The target was a cation transporter from Oceanisphaera, or possibly a single domain of it, and the binder was a 122-residue nanobody (VHH).

Target sequence: MITLTRLLAETSKVDRLVIQSHDMCMYLVELTLAGKPEVLAGEDGRPRVFRSIEHIKEALAELEVAGAVLVQHSPYHEMIGLAEESVPPLELDIVWPARQLG

Starting nanobody: QVQLVESGGGSVQAGGSLRLSCAASGSISSNTLFGWYRQAPGKQRELVAAIAGDTNTVYADFVKGRFTISRDNAKNTVYLQMNSLKPEDTAVYYCKAILFSRNFLRYYTDYWGQGTQVTVSS

The two are predicted to dock like this:
């Protein structure tokens, strides 16, 4: 895991950003940094949750992001005539803003 | 296995306060996210608040500063302090835990409590 403070201090480029969305209202962040996967953490070393994608964009505004993906997890399962199984998450490419310095 | 038991629900008049508790037992990890959800009759279950770690919190827009989520790690208990309650807050309130697999947020397991009724009268 990597904290936001350490990420901003030590990194200028993110190879891949994956936003894990739960219930369309809770967002967690995974990053690939120089080929190594990391989870974005709070200062307590636990995964950091965001309320919106826009808050993530604001937090990471100084970084160059080469590619970003949103993964949406369903809060409920509805299966007709089958045993209850997880619905596969929807994966969507998202447009990431150019980095902003200043 | 994780079990979640909610308590603290009840009936109050508008403007009143309630404190909900969610006692978690079983195999809890440091990567566990806790949330409070609510469901009014005829509506979908919706997020009220969530907490990751000790202090990383998110709130639904309708909360508008009236509710506070917190946790006591020593007791594995999550709280929802609800102030300035309105009749629109009437619902069954559910505790949820999302257990993430180690360093991969893609893999997770959800656990739900059985819910506690909150009724706010005019």
């Amino acid at each position: 895991m990597i904290t936001l403070t350490r990420l901003l201090a030590e990194t200028s480029k993110v190879d891949r950003l994956v936003i894990q969305s739960h219930d369309m209202c809770m967002y967690l962040v995974e990053l690939t940094l120089a080929g190594k996967p990391e989870v974005l953490a709070g200062e307590d070393g636990r995964p950091r949750v965001f309320r919106s994608i826009e808050h993530i964009k604001e937090a990471l505004a100084e970084l160059e992001v080469a590619g970003a993906v949103l993964v949406q997890h369903s809060p409920y399962h509805e299966m007709i005539g089958l045993a209850e199984e997880s619905v596969p998450p929807l994966e969507l490419d998202i447009v990431w803003p150019a980095r902003q310095l200043g | 296995q994780v079990q979640l038991v909610e308590s603290g629900g009840g009936s109050v008049q508008a403007g009143g306060s309630l404190r909900l508790s969610c006692a978690a037992s079983g195999s809890i990890s440091s990567n566990t996210l806790f949330g409070w959800y609510r469901q009014a009759p005829g509506k979908q279950r919706e997020l009220v608040a969530a907490i990751a770690g000790d202090t990383n919190t998110v709130y639904a827009d309708f909360v508008k500063g009236r509710f506070t989520i917190s946790r006591d790690n020593a007791k594995n208990t999550v709280y929802l302090q609800m102030n300035s309650l309105k009749p629109e807050d009437t619902a069954v309130y559910y505790c949820k835990a999302i257990l993430f697999s180690r360093n991969f947020l893609r893999y997770y397991t959800d656990y739900w409590g059985q819910g506690t009724q909150v009724t706010v009268s005019s």

Residues were numbered sequentially along each chain, not by an antibody scheme. The target's site centred on strands presenting H22, M26, L28, V39 and V49, bordered by charged residues including D23, E30, D44, R46 and R51. All three CDRs and part of the nanobody framework contacted it.

All structures and effects were computed, and none was measured experimentally. Each mutant was built from and compared with the reference, the best design up to that point.

## Mutant 1

Carrying L105P, the binder formed a weaker predicted interaction than the starting design. L105 in CDR3 had packed against target Q20, L28, E30, V39 and P47, with a backbone hydrogen bond to E30. Proline, shorter and lacking an amide hydrogen, lost that bond and the Q20 and P47 contacts, and the pose shifted. These losses probably explained the decline, and the substitution was dropped.

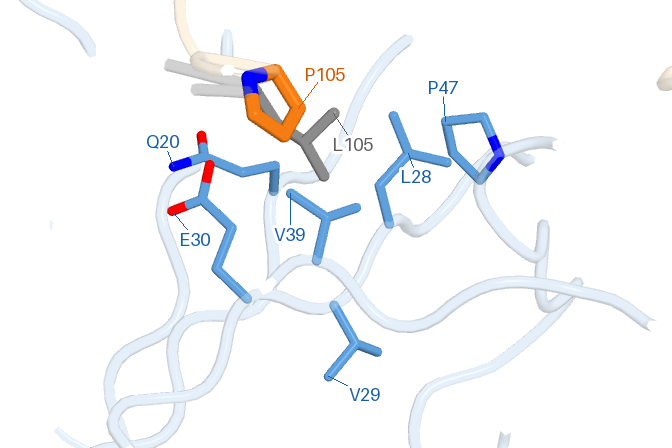
L105P near target Q20, L28, E30, V39 and P47, with the old side chain in gray, the new in orange and target residues in blue. The close-ups each come from a single predicted structure, whose polar contacts are dashed; the description keeps to bonds found in a majority of the models.

## Mutant 2

The binder was modified by Y108F+D110E in CDR3, and its predicted affinity rose. F108 still packed against target H22 and H73, although the tyrosine's hydrogen bond to H73 was gone. Position 110, previously without a stable contact, now placed a negative charge near target D23 and E78. Binder L105 also reached target V29. A lost bond and closer like charges did not readily explain the gain. This mutant became the reference.

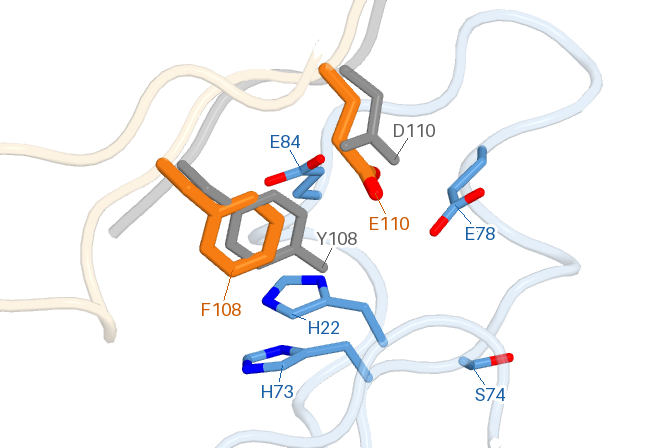
Y108F+D110E with target H22, H73, E78 and E84.

## Mutant 3

With Y59F, the binder was predicted to hold the target about as firmly as the reference. This CDR2 position bonded to target R51 through its backbone both before and after, so the hydroxyl appeared dispensable. Y59 was retained.

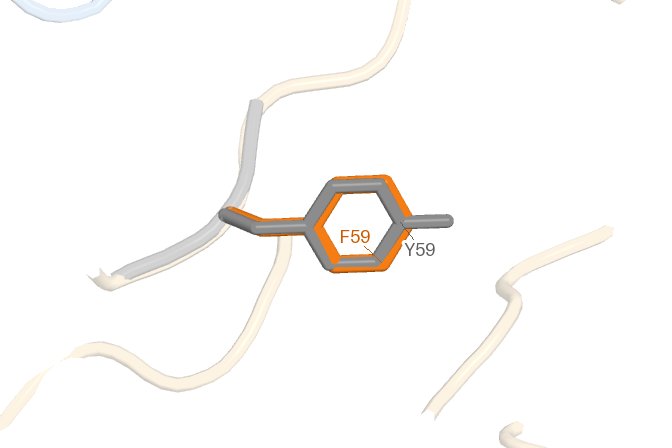
Y59F, with no target residue close enough to be drawn.

## Mutant 4

The T55S+F100L+F104Y+L105F variant was predicted to bind less strongly than the reference. In CDR3, L100 traded target H22 for P47 while keeping L28, Y104 touched target P37 as phenylalanine had, and F105 kept the leucine's contacts except target V29. In CDR2, S55 lost a marginal contact with target D44. Reduced packing on H22 may have contributed, but no substitution was isolated and none was kept.

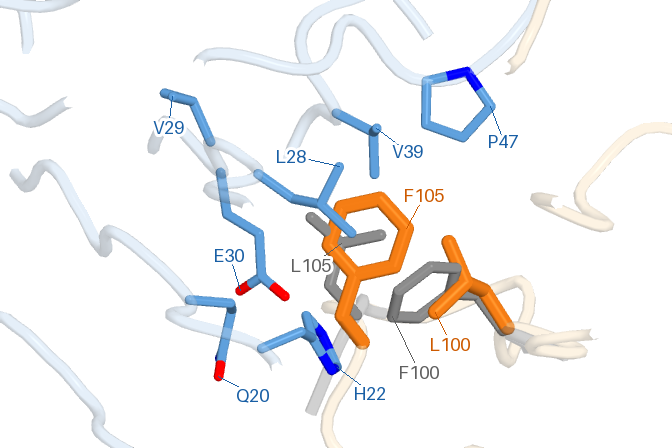
L105F and F100L with target Q20, H22, L28, V29, E30, V39 and P47.

## Mutant 5

The I98F variant lost predicted affinity. The larger CDR3 side chain kept target H22 and reached M26, but binder L33 lost its packing on target M26 and V49. The ring may have displaced a useful neighbour, a cost that new polar contacts with target R46 and R51 apparently did not offset. I98 was retained.

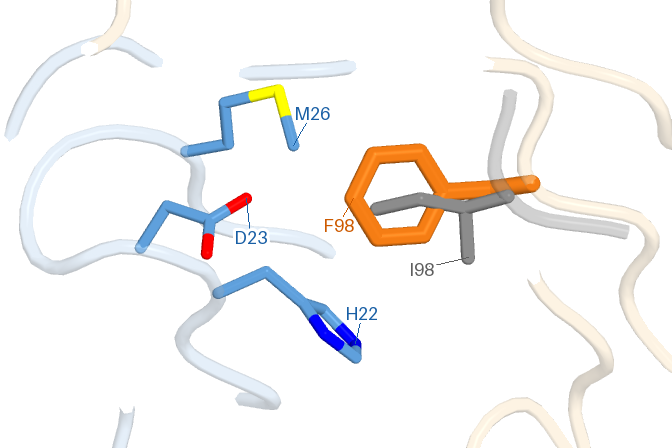
I98F with target H22, D23 and M26.

## Mutant 6

Carrying G53A+V58T+I98T+L105Y, the binder formed a far weaker predicted interaction, in a shifted pose. In CDR2, A53 gained a backbone bond to target R46, while T58 left target V49, F50 and R51 for M24 and M26. In CDR3, T98 lost target H22 and Y105 lost target Q20. Replacing two hydrophobic side chains with threonine plausibly weakened the packing, although the individual effects were unresolved. The reference stood.

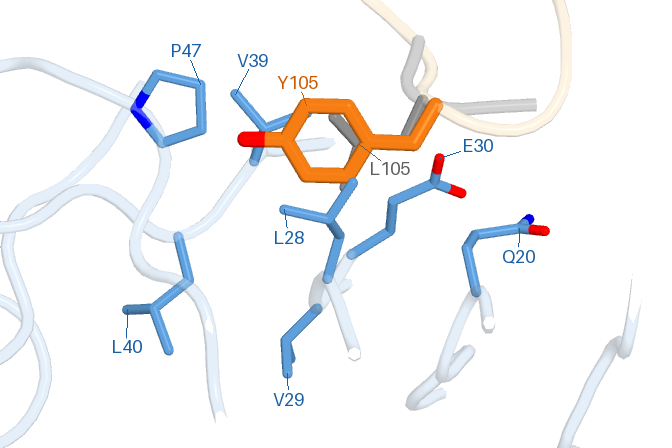
L105Y with target Q20, L28, V29, E30, V39 and P47.

## Mutant 7

When F108P+T109S was introduced into CDR3, predicted affinity fell sharply, and no reliable complex was modelled. F108 had packed against target H22 and H73, whereas T109 had no stable contact. Losing the ring and constraining the backbone with proline was therefore the likelier cause. Both substitutions were discarded.

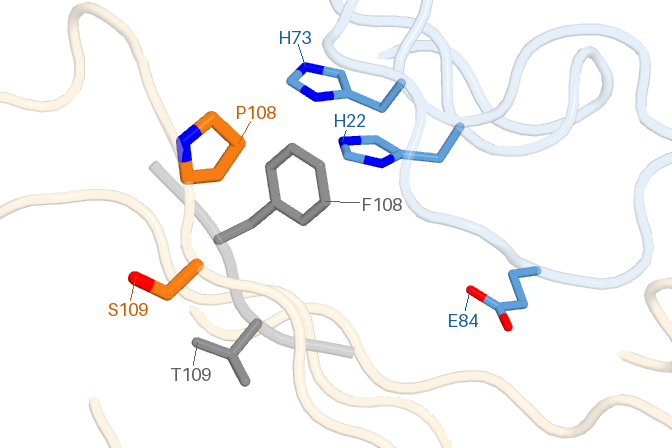
F108P+T109S laid out beside target H22, H73 and E84.

## Mutant 8

With A52I+D54T+L99V+F100Y, the binder was predicted to hold the target more firmly. In CDR2, the larger I52 added target P47 to the existing V49 contact. T54 kept the backbone bond to target D44 and removed a like charge beside it, at the cost of a salt bridge to target R46. In CDR3, Y100 added a hydrogen bond to target H22, while position 99 remained out of contact. Fuller packing, reduced repulsion and the new bond may each have helped. All four were carried into the new reference.

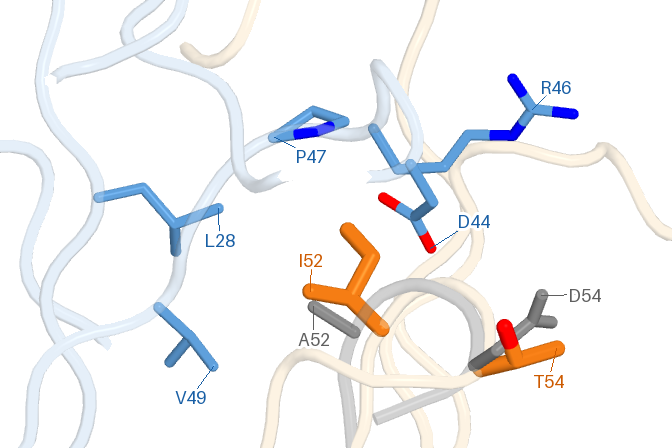
A52I and D54T with target D44, R46, P47 and V49.

## Mutant 9

The N31Q+Y100L variant was predicted to bind less strongly than the reference and adopted a different pose. In CDR1, Q31 gave up packing on target P47 and only grazed D44. L100 lost target H22 and L28 and lay against R46 and V49 instead. As in mutant 4, leucine here left H22, suggesting that this histidine was better served by an aromatic partner. Neither substitution was kept.

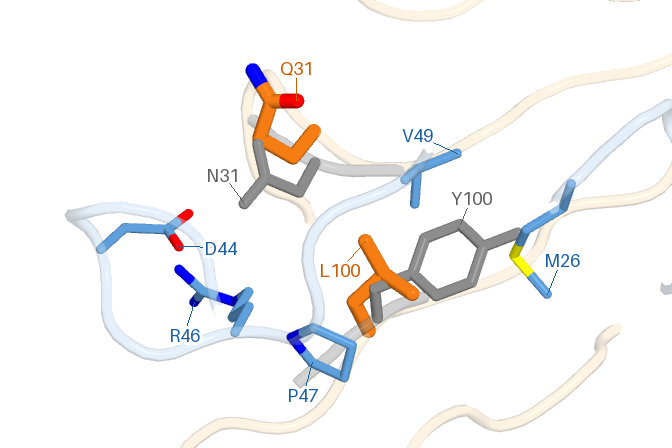
Y100L+N31Q with target D44, R46, P47 and V49, the old binder superimposed on the new pose.

## Mutant 10

The G53N variant lost much of its predicted affinity. G53 in CDR2 had only brushed target D44 and R46; asparagine packed on both and hydrogen-bonded to D44. However, binder T54 lost its backbone bond to D44, and binder S30 and L33 lost packing on target R46 and V49, respectively. The loop probably needed glycine's small size or backbone freedom, and G53 was retained.

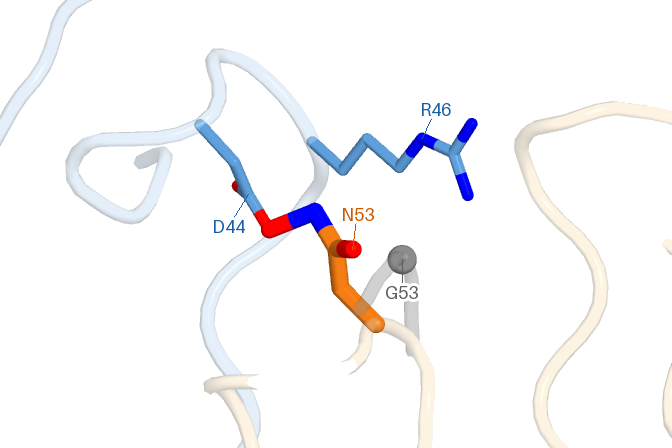
G53N with target D44 and R46.

## Mutant 11

Carrying N56K+R106F, the binder formed a far weaker predicted interaction, with no dependable pose. N56 in CDR2 had bonded to the backbone of target P47 and packed on R48, while R106 in CDR3 had only skimmed target Q20, E30 and H73. Lysine may have broken that bond and brought positive charge too near the target's arginines, but R106F could also have contributed. The reference was unchanged.

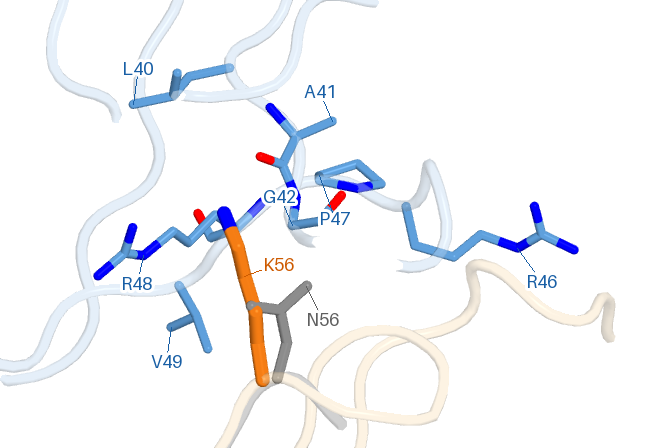
N56K with target R46, P47, R48 and V49, the variant superimposed on the earlier design's pose.

## Mutant 12

The binder was modified by A50V+F104Y+L105Q+F108L, and its predicted affinity dropped steeply, leaving no credible pose. A50 in CDR2 had packed on target M26, and F104 in CDR3 had scarcely touched target E30. L105Q put a polar group against target L28 and V39, and F108L removed the ring beside target H22 and H73. Either could have been costly. All four were dropped.

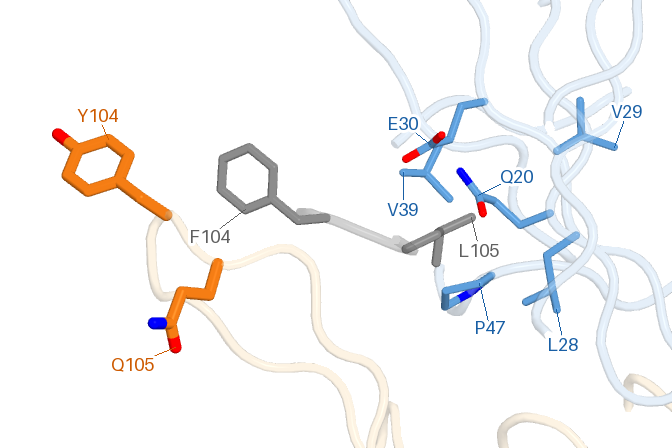
L105Q and F104Y with target L28, E30, V39 and P47, the variant overlaid on the earlier design's pose.

## Mutant 13

With G53P+N56K, the binder was predicted to hold the target far less firmly, and no pose could be assigned with confidence. Proline would restrict CDR2 beside target D44 and R46, while lysine again replaced the asparagine bonded to target P47. Because both positions had changed in earlier unfavorable mutants, neither could be singled out. The reference stood.

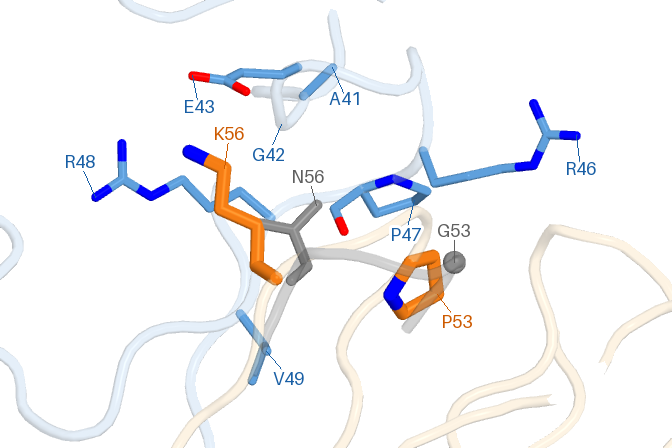
G53P+N56K with target R46, P47, R48 and V49, the variant overlaid on the earlier design's pose.

## Mutant 14

The S29D+N103G variant was predicted to bind more strongly than the reference. Neither position, in CDR1 and CDR3 respectively, made a stable target contact before or after. Elsewhere, binder T55 gained a hydrogen bond to target D44, and binder K96 and W112 engaged target E78 by a salt bridge and packing, respectively. Binder L33 lost target V49, and Y100 lost target L28. The benefit was presumably indirect, perhaps through loop conformation. This mutant became the reference.

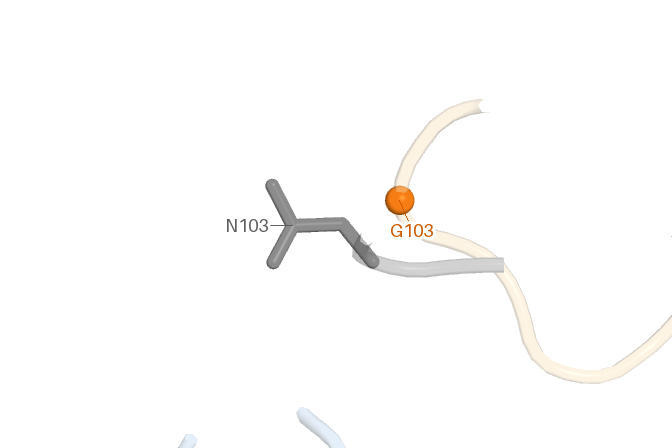
N103G, with no target residue near enough to be shown.

## Mutant 15

The N31Q+G53M+T54I+Y59F variant suffered a large loss of predicted affinity and yielded no reliable pose. N31 had packed on target P47, G53 and T54 had lightly touched target D44, and Y59 had made a backbone bond to target R51. Since Y59F alone had been neutral and G53N alone very unfavorable, the methionine at 53 was a plausible cause. Nothing was carried forward.

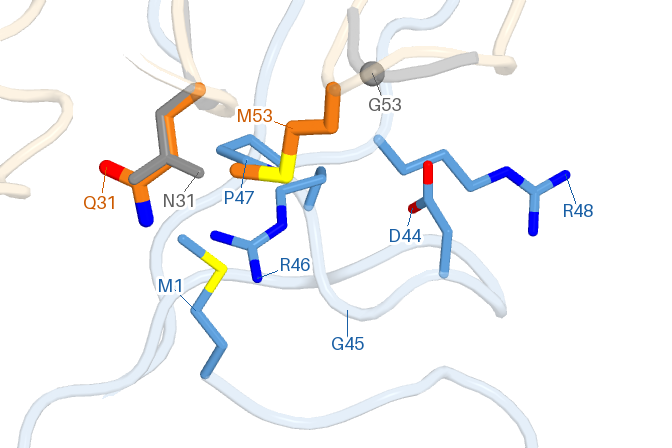
G53M and N31Q with target D44, G45, R46 and P47, the variant superimposed on the earlier design's pose.

## Mutant 16

Carrying F104G, the binder formed a stronger predicted interaction than the reference. The CDR3 phenylalanine had only grazed target E30, and glycine made similarly faint contact with E30 and V39. The contacts did not explain the gain, although a more flexible backbone may have helped seat the neighbouring L105. This mutant became the reference.

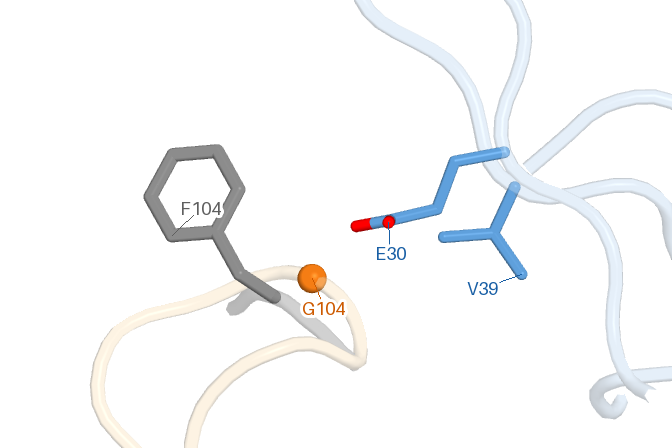
F104G with target E30 and V39.

## Mutant 17

When G53Q was introduced, predicted affinity fell sharply, and the complex could not be modelled reliably. As with G53N, a single substitution was enough, supporting the inference that CDR2 accommodated a side chain poorly where it passed target D44 and R46. G53 was retained.

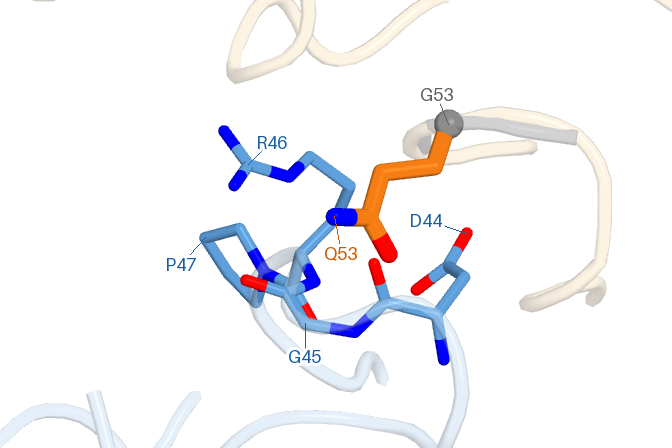
G53Q with target D44, G45, R46 and P47, the variant overlaid on the earlier design's pose.

## Mutant 18

With N31Y+G53Q+T54Y+N56E, the binder was predicted to hold the target far less firmly, in a different pose. Y31 lost target R46 and P47, and Y54 exchanged the backbone bond to target D44 for packing on R46. Q53 contacted target P47 and V49. E56 formed a salt bridge with target R51 but lost the asparagine's bonds to target D44, R46 and P47. The new contacts apparently could not replace the original network, and G53Q alone had already been very unfavorable. None was kept.

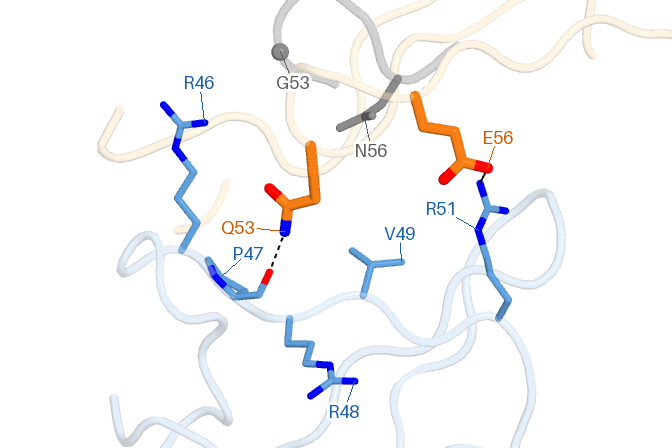
N56E and G53Q with target R46, P47, V49 and R51, the old binder superimposed on the new pose.

## Mutant 19

The Y100P variant was predicted to bind far less strongly than the reference and had no dependable pose. Y100 had both packed on and hydrogen-bonded to target H22. Proline removed the aromatic ring and hydroxyl and may also have distorted CDR3. Y100 was retained.

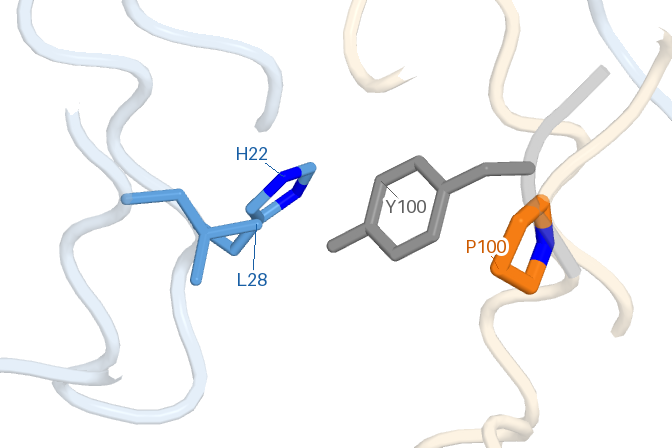
Y100P with target H22 and L28.

## Final design and interface requirements

The best design was mutant 16, which carried S29D+A52I+D54T+L99V+F100Y+N103G+F104G+Y108F+D110E. Its predicted binding was far stronger than that of the starting nanobody, and its interface was modelled with confidence.

Final sequence: QVQLVESGGGSVQAGGSLRLSCAASGSIDSNTLFGWYRQAPGKQRELVAAIIGTTNTVYADFVKGRFTISRDNAKNTVYLQMNSLKPEDTAVYYCKAIVYSRGGLRYFTEYWGQGTQVTVSS

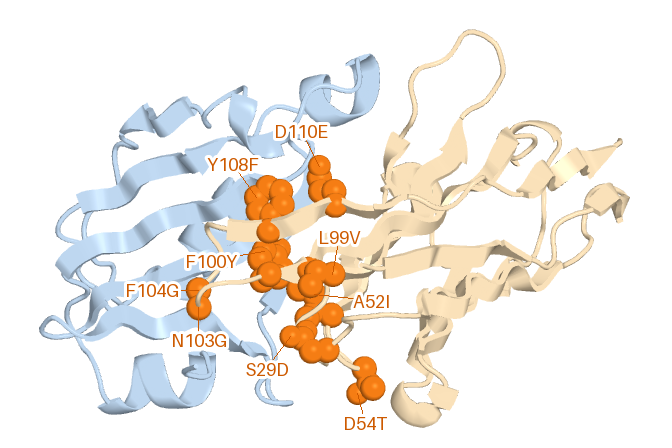
The final complex, with the target in pale blue, the binder in pale orange and side chains that differ from the start as orange spheres.

In CDR3, the predictions favored leucine at 105 against target L28, V39 and P47, with its backbone free to bond to E30. They favored aromatic residues at 100 and 108 around target H22 and H73, isoleucine at 98, and glycine at 104. The favored design also paired binder K96 with target D23 and E78, and binder R106 with target E91.

In CDR2, the predictions favored glycine at 53, hydrophobic side chains at 52 and 58 against target V49, and small, neutral polar residues at 54 to 56 along the target's D44 to P47 loop. Apart from glycine, these preferences rested on combined substitutions.

The predictions disfavored replacing G53, proline at 100 or 105, and phenylalanine at 98. Less directly, they argued against proline at 108, charge at 56 and polar replacements at the hydrophobic contacts. New contacts generally did not pay when they displaced existing ones.